# Mutating a nanobody against a bacterial acetyltransferase

The surface that this nanobody covered on a bacterial acetyltransferase had two parts: a pair of helices joined by a proline-containing loop, and a group of strands bordered by a loop bearing phenylalanines.

Target sequence: MNANVITADIRYTDWLISHDPHVPAHWVKRCLSAGEYIITLTDAEPAGFLRYSWFWGVIPYMDMIWVIPQYRRRGIGGLLFQRWETAMREQQATQLMTSSVADEKEPQQFHRSNGFREAGAISFGKFQPQSEVFLIKDL

Starting nanobody: EVQLVESGGGQVETGGSLRLSCQASGSFSEFTNLAWFRQRPGKEREFVATIDLFGPTETYGSSVKGRFTISRDNAKSTVYLQMNSLKPEDTAVYYCYAGRFRRPSWGQGTQVTVSS

A model of the two together, with the target as the first chain:
Amino acid sequence: MNANVITADIRYTDWLISHDPHVPAHWVKRCLSAGEYIITLTDAEPAGFLRYSWFWGVIPYMDMIWVIPQYRRRGIGGLLFQRWETAMREQQATQLMTSSVADEKEPQQFHRSNGFREAGAISFGKFQPQSEVFLIKDL
Amino acid sequence: EVQLVESGGGQVETGGSLRLSCQASGSFSEFTNLAWFRQRPGKEREFVATIDLFGPTETYGSSVKGRFTISRDNAKSTVYLQMNSLKPEDTAVYYCYAGRFRRPSWGQGTQVTVSS
Repeated sequence: MNANVITADIRYTDWLISHDPHVPAHWVKRCLSAGEYIITLTDAEPAGFLRYSWFWGVIPYMDMIWVIPQYRRRGIGGLLFQRWETAMREQQATQLMTSSVADEKEPQQFHRSNGFREAGAISFGKFQPQSEVFLIKDL
Repeated sequence: EVQLVESGGGQVETGGSLRLSCQASGSFSEFTNLAWFRQRPGKEREFVATIDLFGPTETYGSSVKGRFTISRDNAKSTVYLQMNSLKPEDTAVYYCYAGRFRRPSWGQGTQVTVSS
């Protein structure tokens, strides 16, 4: 099954607010207006997304990658990442960044399998008791 | 760990109203947003209404805009959903949600059933 990957537009606002609750709705709308959501469509239905931003304006930062549970383990996460990396290389990026919570092993394994290496950790104190592990990939 | 407990669900006829409440075990100051989600029979979970920490911005799902109102009482650590002009398609389990970076909190859900 080949998933179609596109930059999301306002048609997907409600779907993204529903499936990306980790950020406030105004941030979902901001990312949409900036073209900073990539989504997969399976049979014209959204199946997953990648939300990103530009750390310091120059380092693409994968904020969140997520796939509907019924489509997991079918390569959709990898496809989202590969298409994002390709787009960022076309925009002349020379490094990628991402992060995950220190005690969440599956996201860290996904990032390592895509060529990221650990680059440090940050404690956010009361907002997140577990450290956030930051990872980088040189392009 | 913050616990969220919903109440106020039940059965109501088409055109009726219900008010849902969600009590948090801690202060809302730890959260980035508060919301109600629902899961209709045979459908995936979807947002109903959300209120952002940074400003008084409320966002409503297109199917409930104009009929539902989200509100909060910070002193009581409670978020509300006023549901008016209810329709059979509003039948769902409604979940309270509190966003906090990577570790959000979800309630257990409360059933709303709208009969014809």

Every structure here was computed, and every verdict on binding came from a predicted interface rather than a measurement. Residues are numbered sequentially along each chain, without an antibody numbering scheme.

Initially, the binder's framework, CDR1 and CDR2 met the target's helices and their connecting loop, while CDR3 reached from that loop to the strands.

## Design 1: N33Y+D52S

The binder's Asn33 (CDR1) rested on target Pro24, while its Asp52 (CDR2) touched Pro24 and His26 and hydrogen-bonded to the backbone of Ala25 and His26. For predicted binding, N33Y+D52S was harmful. No reliable pose emerged. Serine may have been too short for those hydrogen bonds, but the two effects could not be separated.

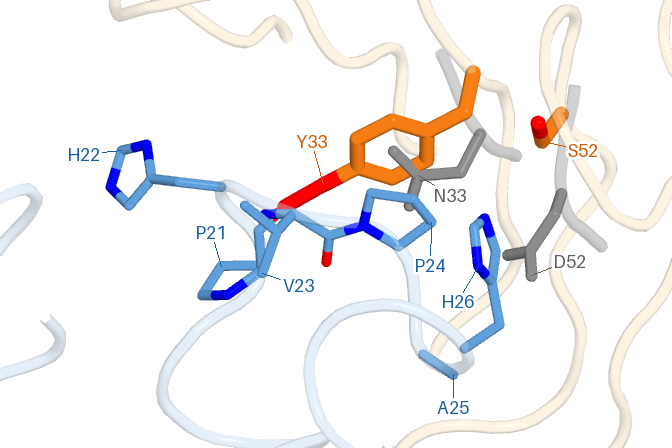
N33Y+D52S beside target Pro21 through His26, with old side chains gray, new ones orange and target residues blue. In every panel, a dashed line is a polar contact in that particular model; the text goes by what most predictions agree on, which may be fewer bonds.

## Design 2: N33W+D52K

The same binder residues, lying against target Pro24 to His26, became tryptophan and lysine. So edited, the nanobody was expected to bind far less strongly. It could not be placed with confidence. A bulky ring, a reversed charge or both may have disrupted the fit.

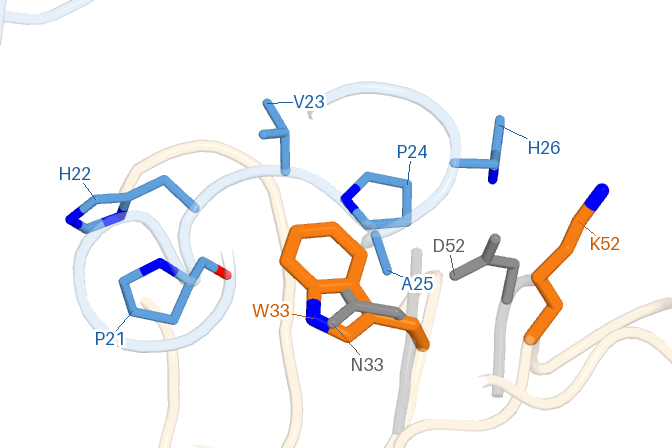
N33W+D52K beside target Pro21 through His26.

## Design 3: R102G+P104L

In CDR3, Arg102 formed a salt bridge with target Glu132, hydrogen-bonded to Ser99 and the Asp63 backbone, and lay against Val101 and Gln128. Binder Pro104 rested on target His22. With R102G+P104L in place, the nanobody was predicted to bind much more loosely. The pose was uncertain. Glycine cannot replace arginine's polar network, a plausible cause, although the leucine may have contributed.

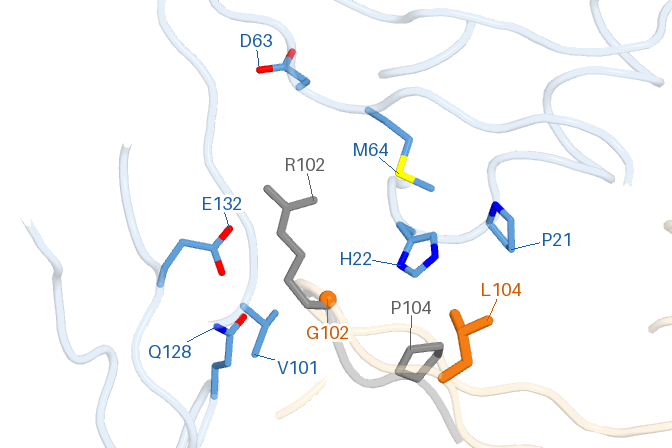
R102G+P104L with target His22, Asp63, Val101, Gln128 and Glu132.

## Design 4: E30D+T32N

In CDR1, Glu30 grazed target Phe127, and Thr32 grazed target Pro24. For modelled binding, E30D+T32N was beneficial, and this variant replaced the starting nanobody as the working design. Asp30 formed a salt bridge with target Lys126, while Asn32 stayed marginal. The new charge pair may have outweighed the contacts lost by binder Asp52 (to Ala25) and Arg102 (to Ser99 and Val101), though neither mutation was tried alone.

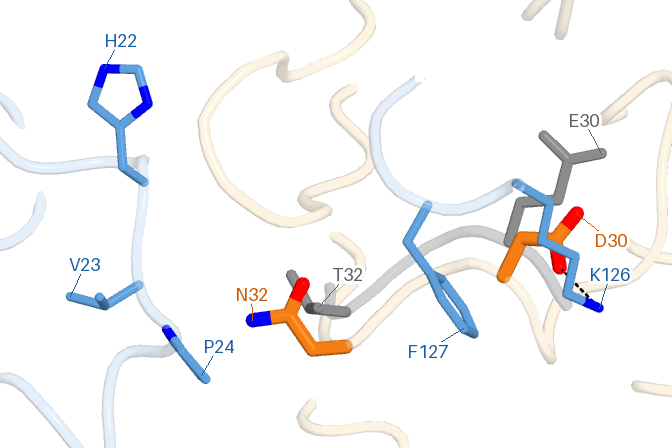
E30D+T32N with target Pro24, Lys126 and Phe127.

## Design 5: G55L

Gly55 in CDR2 had no lasting contact with the target. Given leucine there, the nanobody was predicted to bind more strongly, and G55L was kept. Leu55 settled against target His26, probably supplying a nonpolar surface for the ring that glycine could not offer.

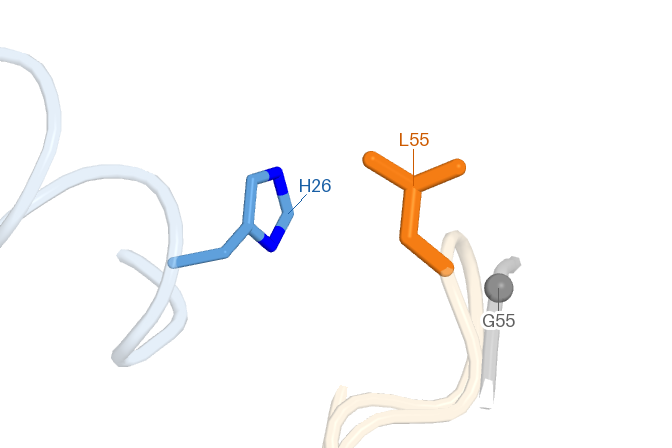
G55L with target His26.

## Design 6: Y97W

Tyr97 in CDR3 lay against target Pro21 and hydrogen-bonded to its backbone. Once tryptophan replaced it, computed binding was far looser, and the mutation was dropped. No dependable pose remained. Tryptophan is larger and lacks the hydroxyl, so it probably could not reproduce tyrosine's geometry.

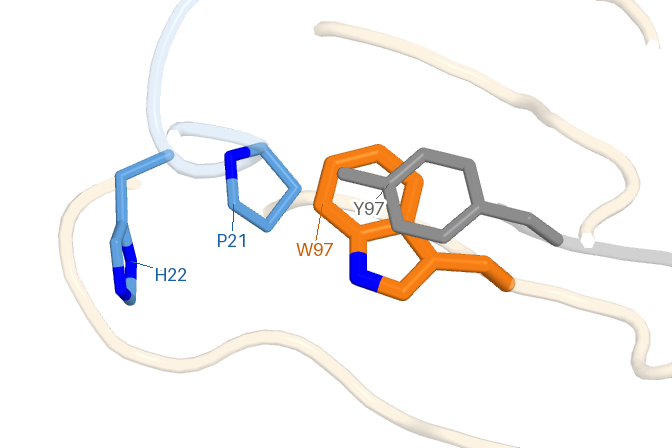
Y97W with target Pro21 and His22.

## Design 7: F101M

The binder's Phe101 (CDR3) nestled against target Phe124, Phe127 and Gln128. F101M was predicted to harm binding and was discarded. Methionine retained only Phe127, although binder Arg102 gained contacts with target Val101 and Gln128. A flexible chain likely matched the two aromatic rings less well than a phenyl group did.

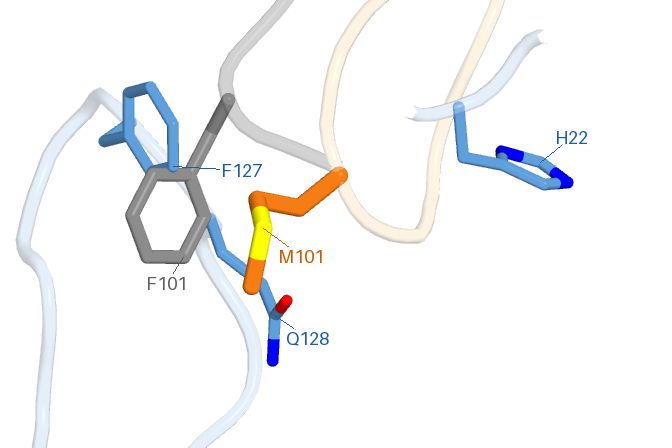
F101M with target His22, Phe127 and Gln128, the old binder laid onto the new pose.

## Design 8: N33V+P104E

Binder Asn33 sat on target Pro24, and binder Pro104 only brushed His22. With N33V+P104E, the nanobody was expected to bind about as strongly, so the working design stood. Valine preserved the Pro24 contact and glutamate skimmed Pro21. Hydrogen bonds from binder Asp52 to target His26 and from binder Thr59 to target Lys29 disappeared, at no evident net cost.

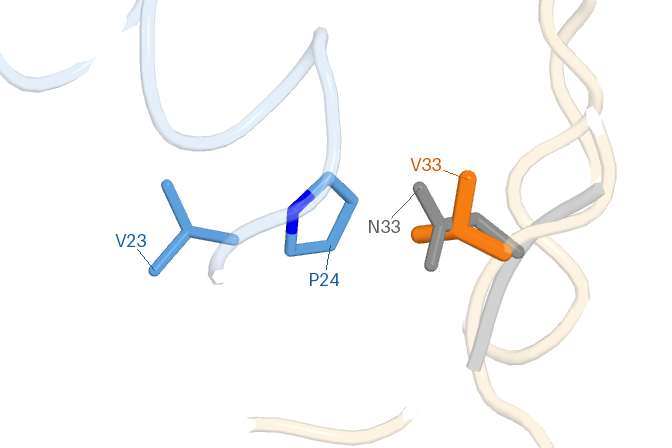
N33V with target Val23 and Pro24.

## Design 9: D52E

Binder Asp52 touched target His26 and hydrogen-bonded to the Ala25 and His26 backbone. With glutamate substituted, the nanobody was modelled as binding far more loosely, so aspartate stayed. No trustworthy pose was found. Because the charge was unchanged, the extra methylene probably misplaced the carboxylate at the start of the target helix, where backbone NH groups are available for hydrogen bonding.

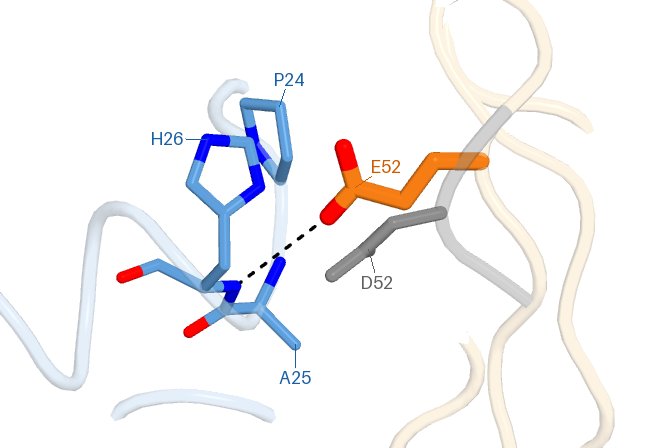
D52E with target Pro24, Ala25 and His26.

## Design 10: F28I+P56D+P104E

Phe28 (CDR1) and Pro56 (CDR2) made no consistent target contact, and Pro104 (CDR3) lightly touched target His22. The three mutations together benefited predicted binding and entered the working design. Ile28 and Asp56 still lacked steady partners, and Glu104 merely brushed target Pro21 and His22. Binder Arg102 gained hydrogen bonds to target Ser99 and contact with Val101, while binder Asp52 lost its bond to the His26 backbone and binder Thr59 its packing against Lys29. The benefit may have been indirect and could not be assigned to one mutation.

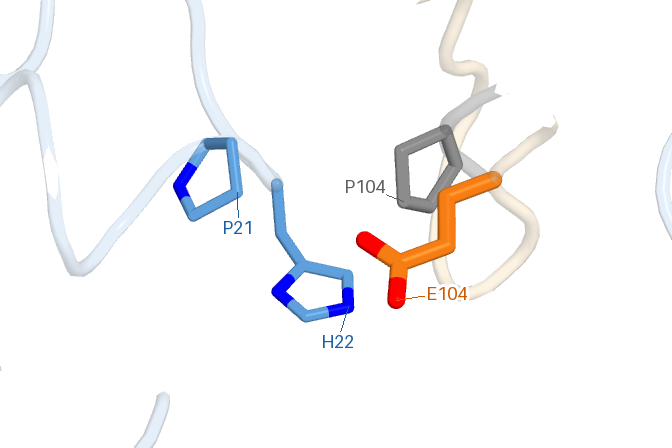
P104E with target Pro21 and His22.

## Design 11: R103G+E104Q

In CDR3, Arg103 leaned on target Pro129, and Glu104 skimmed target Pro21 and His22. Carrying R103G+E104Q, the nanobody was predicted to bind about as strongly, and the pair was not kept. Gly103 lost its contact, while Gln104 lay against His22 and hydrogen-bonded to it. These changes may have cancelled, or both may have mattered little.

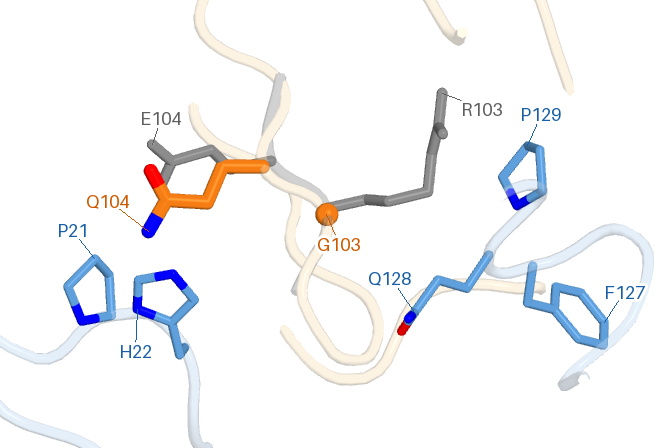
R103G+E104Q with target Pro21, His22 and Pro129.

## Design 12: R102M+R103A

Binder Arg102 held its network with target Asp63, Ser99 and Glu132, and its neighbor Arg103 touched Pro129. Once both were replaced, computed binding was looser, so the arginines stayed. Met102 only grazed target His22, Met64 and Gln128, Ala103 had no stable partner, and binder Phe101 lost target Phe124. Methionine's lack of charge and hydrogen-bond donors was a likely cause, though it was not tried alone.

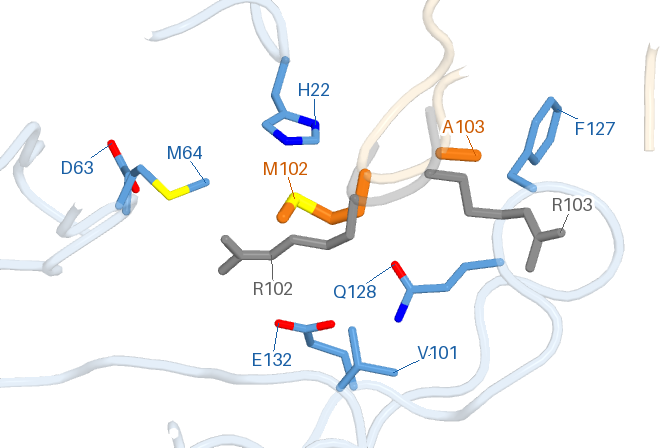
R102M+R103A with target His22, Asp63, Met64, Gln128 and Glu132.

## Design 13: N33Y+F101H

Binder Asn33 now brushed target Pro21, Val23 and Pro24, while binder Phe101 lay against Phe124 and Phe127. N33Y+F101H harmed modelled binding and was set aside. Tyr33 pressed on Pro21 and Pro24. His101 kept Phe127 and hydrogen-bonded to target Gln128 but lost Phe124, and binder Arg102 shed several contacts. Poorer aromatic packing may explain the result, although tyrosine could share the blame.

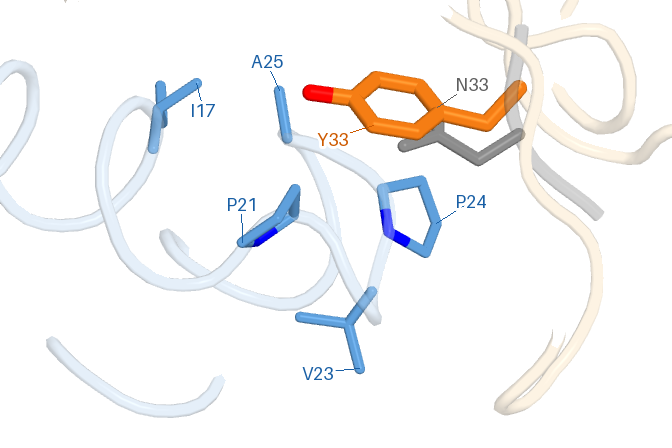
N33Y with target Pro21, Val23 and Pro24.

## Design 14: N33V+L53V

Binder Asn33 made only glancing contact with target Pro21, Val23 and Pro24, and Leu53 (CDR2) had no regular partner. With valine at both positions, the nanobody was expected to bind more strongly, and both mutations were carried forward. Val33 fitted against Val23 and Pro24, while Val53 stayed uninvolved. Valine plausibly suited this nonpolar loop, but N33V had brought no gain alongside P104E, so L53V or the changed background may have mattered.

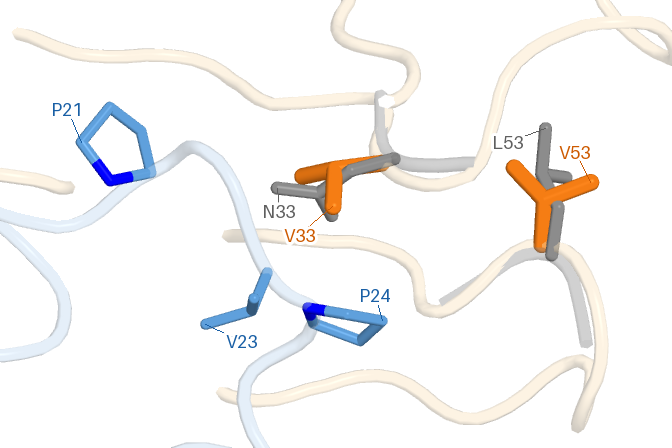
N33V+L53V with target Pro21, Val23 and Pro24.

## Design 15: V33I+E104D

Binder Val33 rested on target Val23 and Pro24, and binder Glu104 grazed Pro21 and His22. With V33I+E104D in place, the nanobody was predicted to bind much as before, leaving the working design unchanged. Ile33 additionally reached His22, which Asp104 only brushed. Both mutations were conservative, and the extra contact brought no apparent net gain.

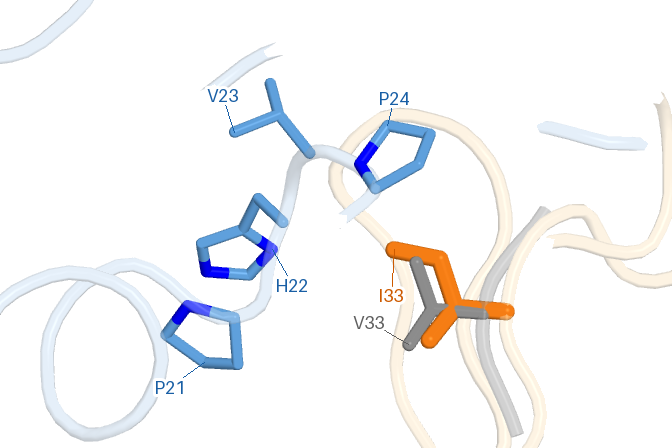
V33I with target His22, Val23 and Pro24.

## The final design: F28I+E30D+T32N+N33V+L53V+G55L+P56D+P104E

Design 14 was the best overall, with a confidently modelled interface and far better predicted binding than the starting nanobody.

Final sequence: EVQLVESGGGQVETGGSLRLSCQASGSISDFNVLAWFRQRPGKEREFVATIDVFLDTETYGSSVKGRFTISRDNAKSTVYLQMNSLKPEDTAVYYCYAGRFRRESWGQGTQVTVSS

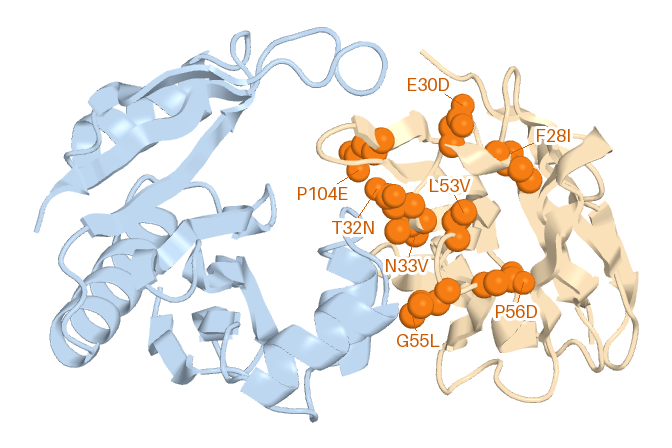
The final complex, with the target pale blue, the binder pale orange and side chains that differ from the start as orange spheres.

## What this target wants from a binder

Along the target's Pro21 to His26 stretch, the predictions favored a binder with tyrosine at 97 and a short aspartate at 52 for hydrogen bonding, plus leucine at 55 against His26. Valine or isoleucine suited position 33. The binder's framework residues Phe37, Glu44 and Phe47 met the adjoining helix but were never varied.

On the other patch, the predictions favored binder Phe101 against target Phe124 and Phe127, and binder Arg102 reaching target Asp63, Ser99 and Glu132. Binder positions 103 and 104 appeared more tolerant.

The predictions argued against lengthening Asp52, replacing Tyr97 with tryptophan, or exchanging Phe101 for methionine. Designs that removed Arg102 or placed a large aromatic at 33 also fared worse, though those mutations were only tried alongside others.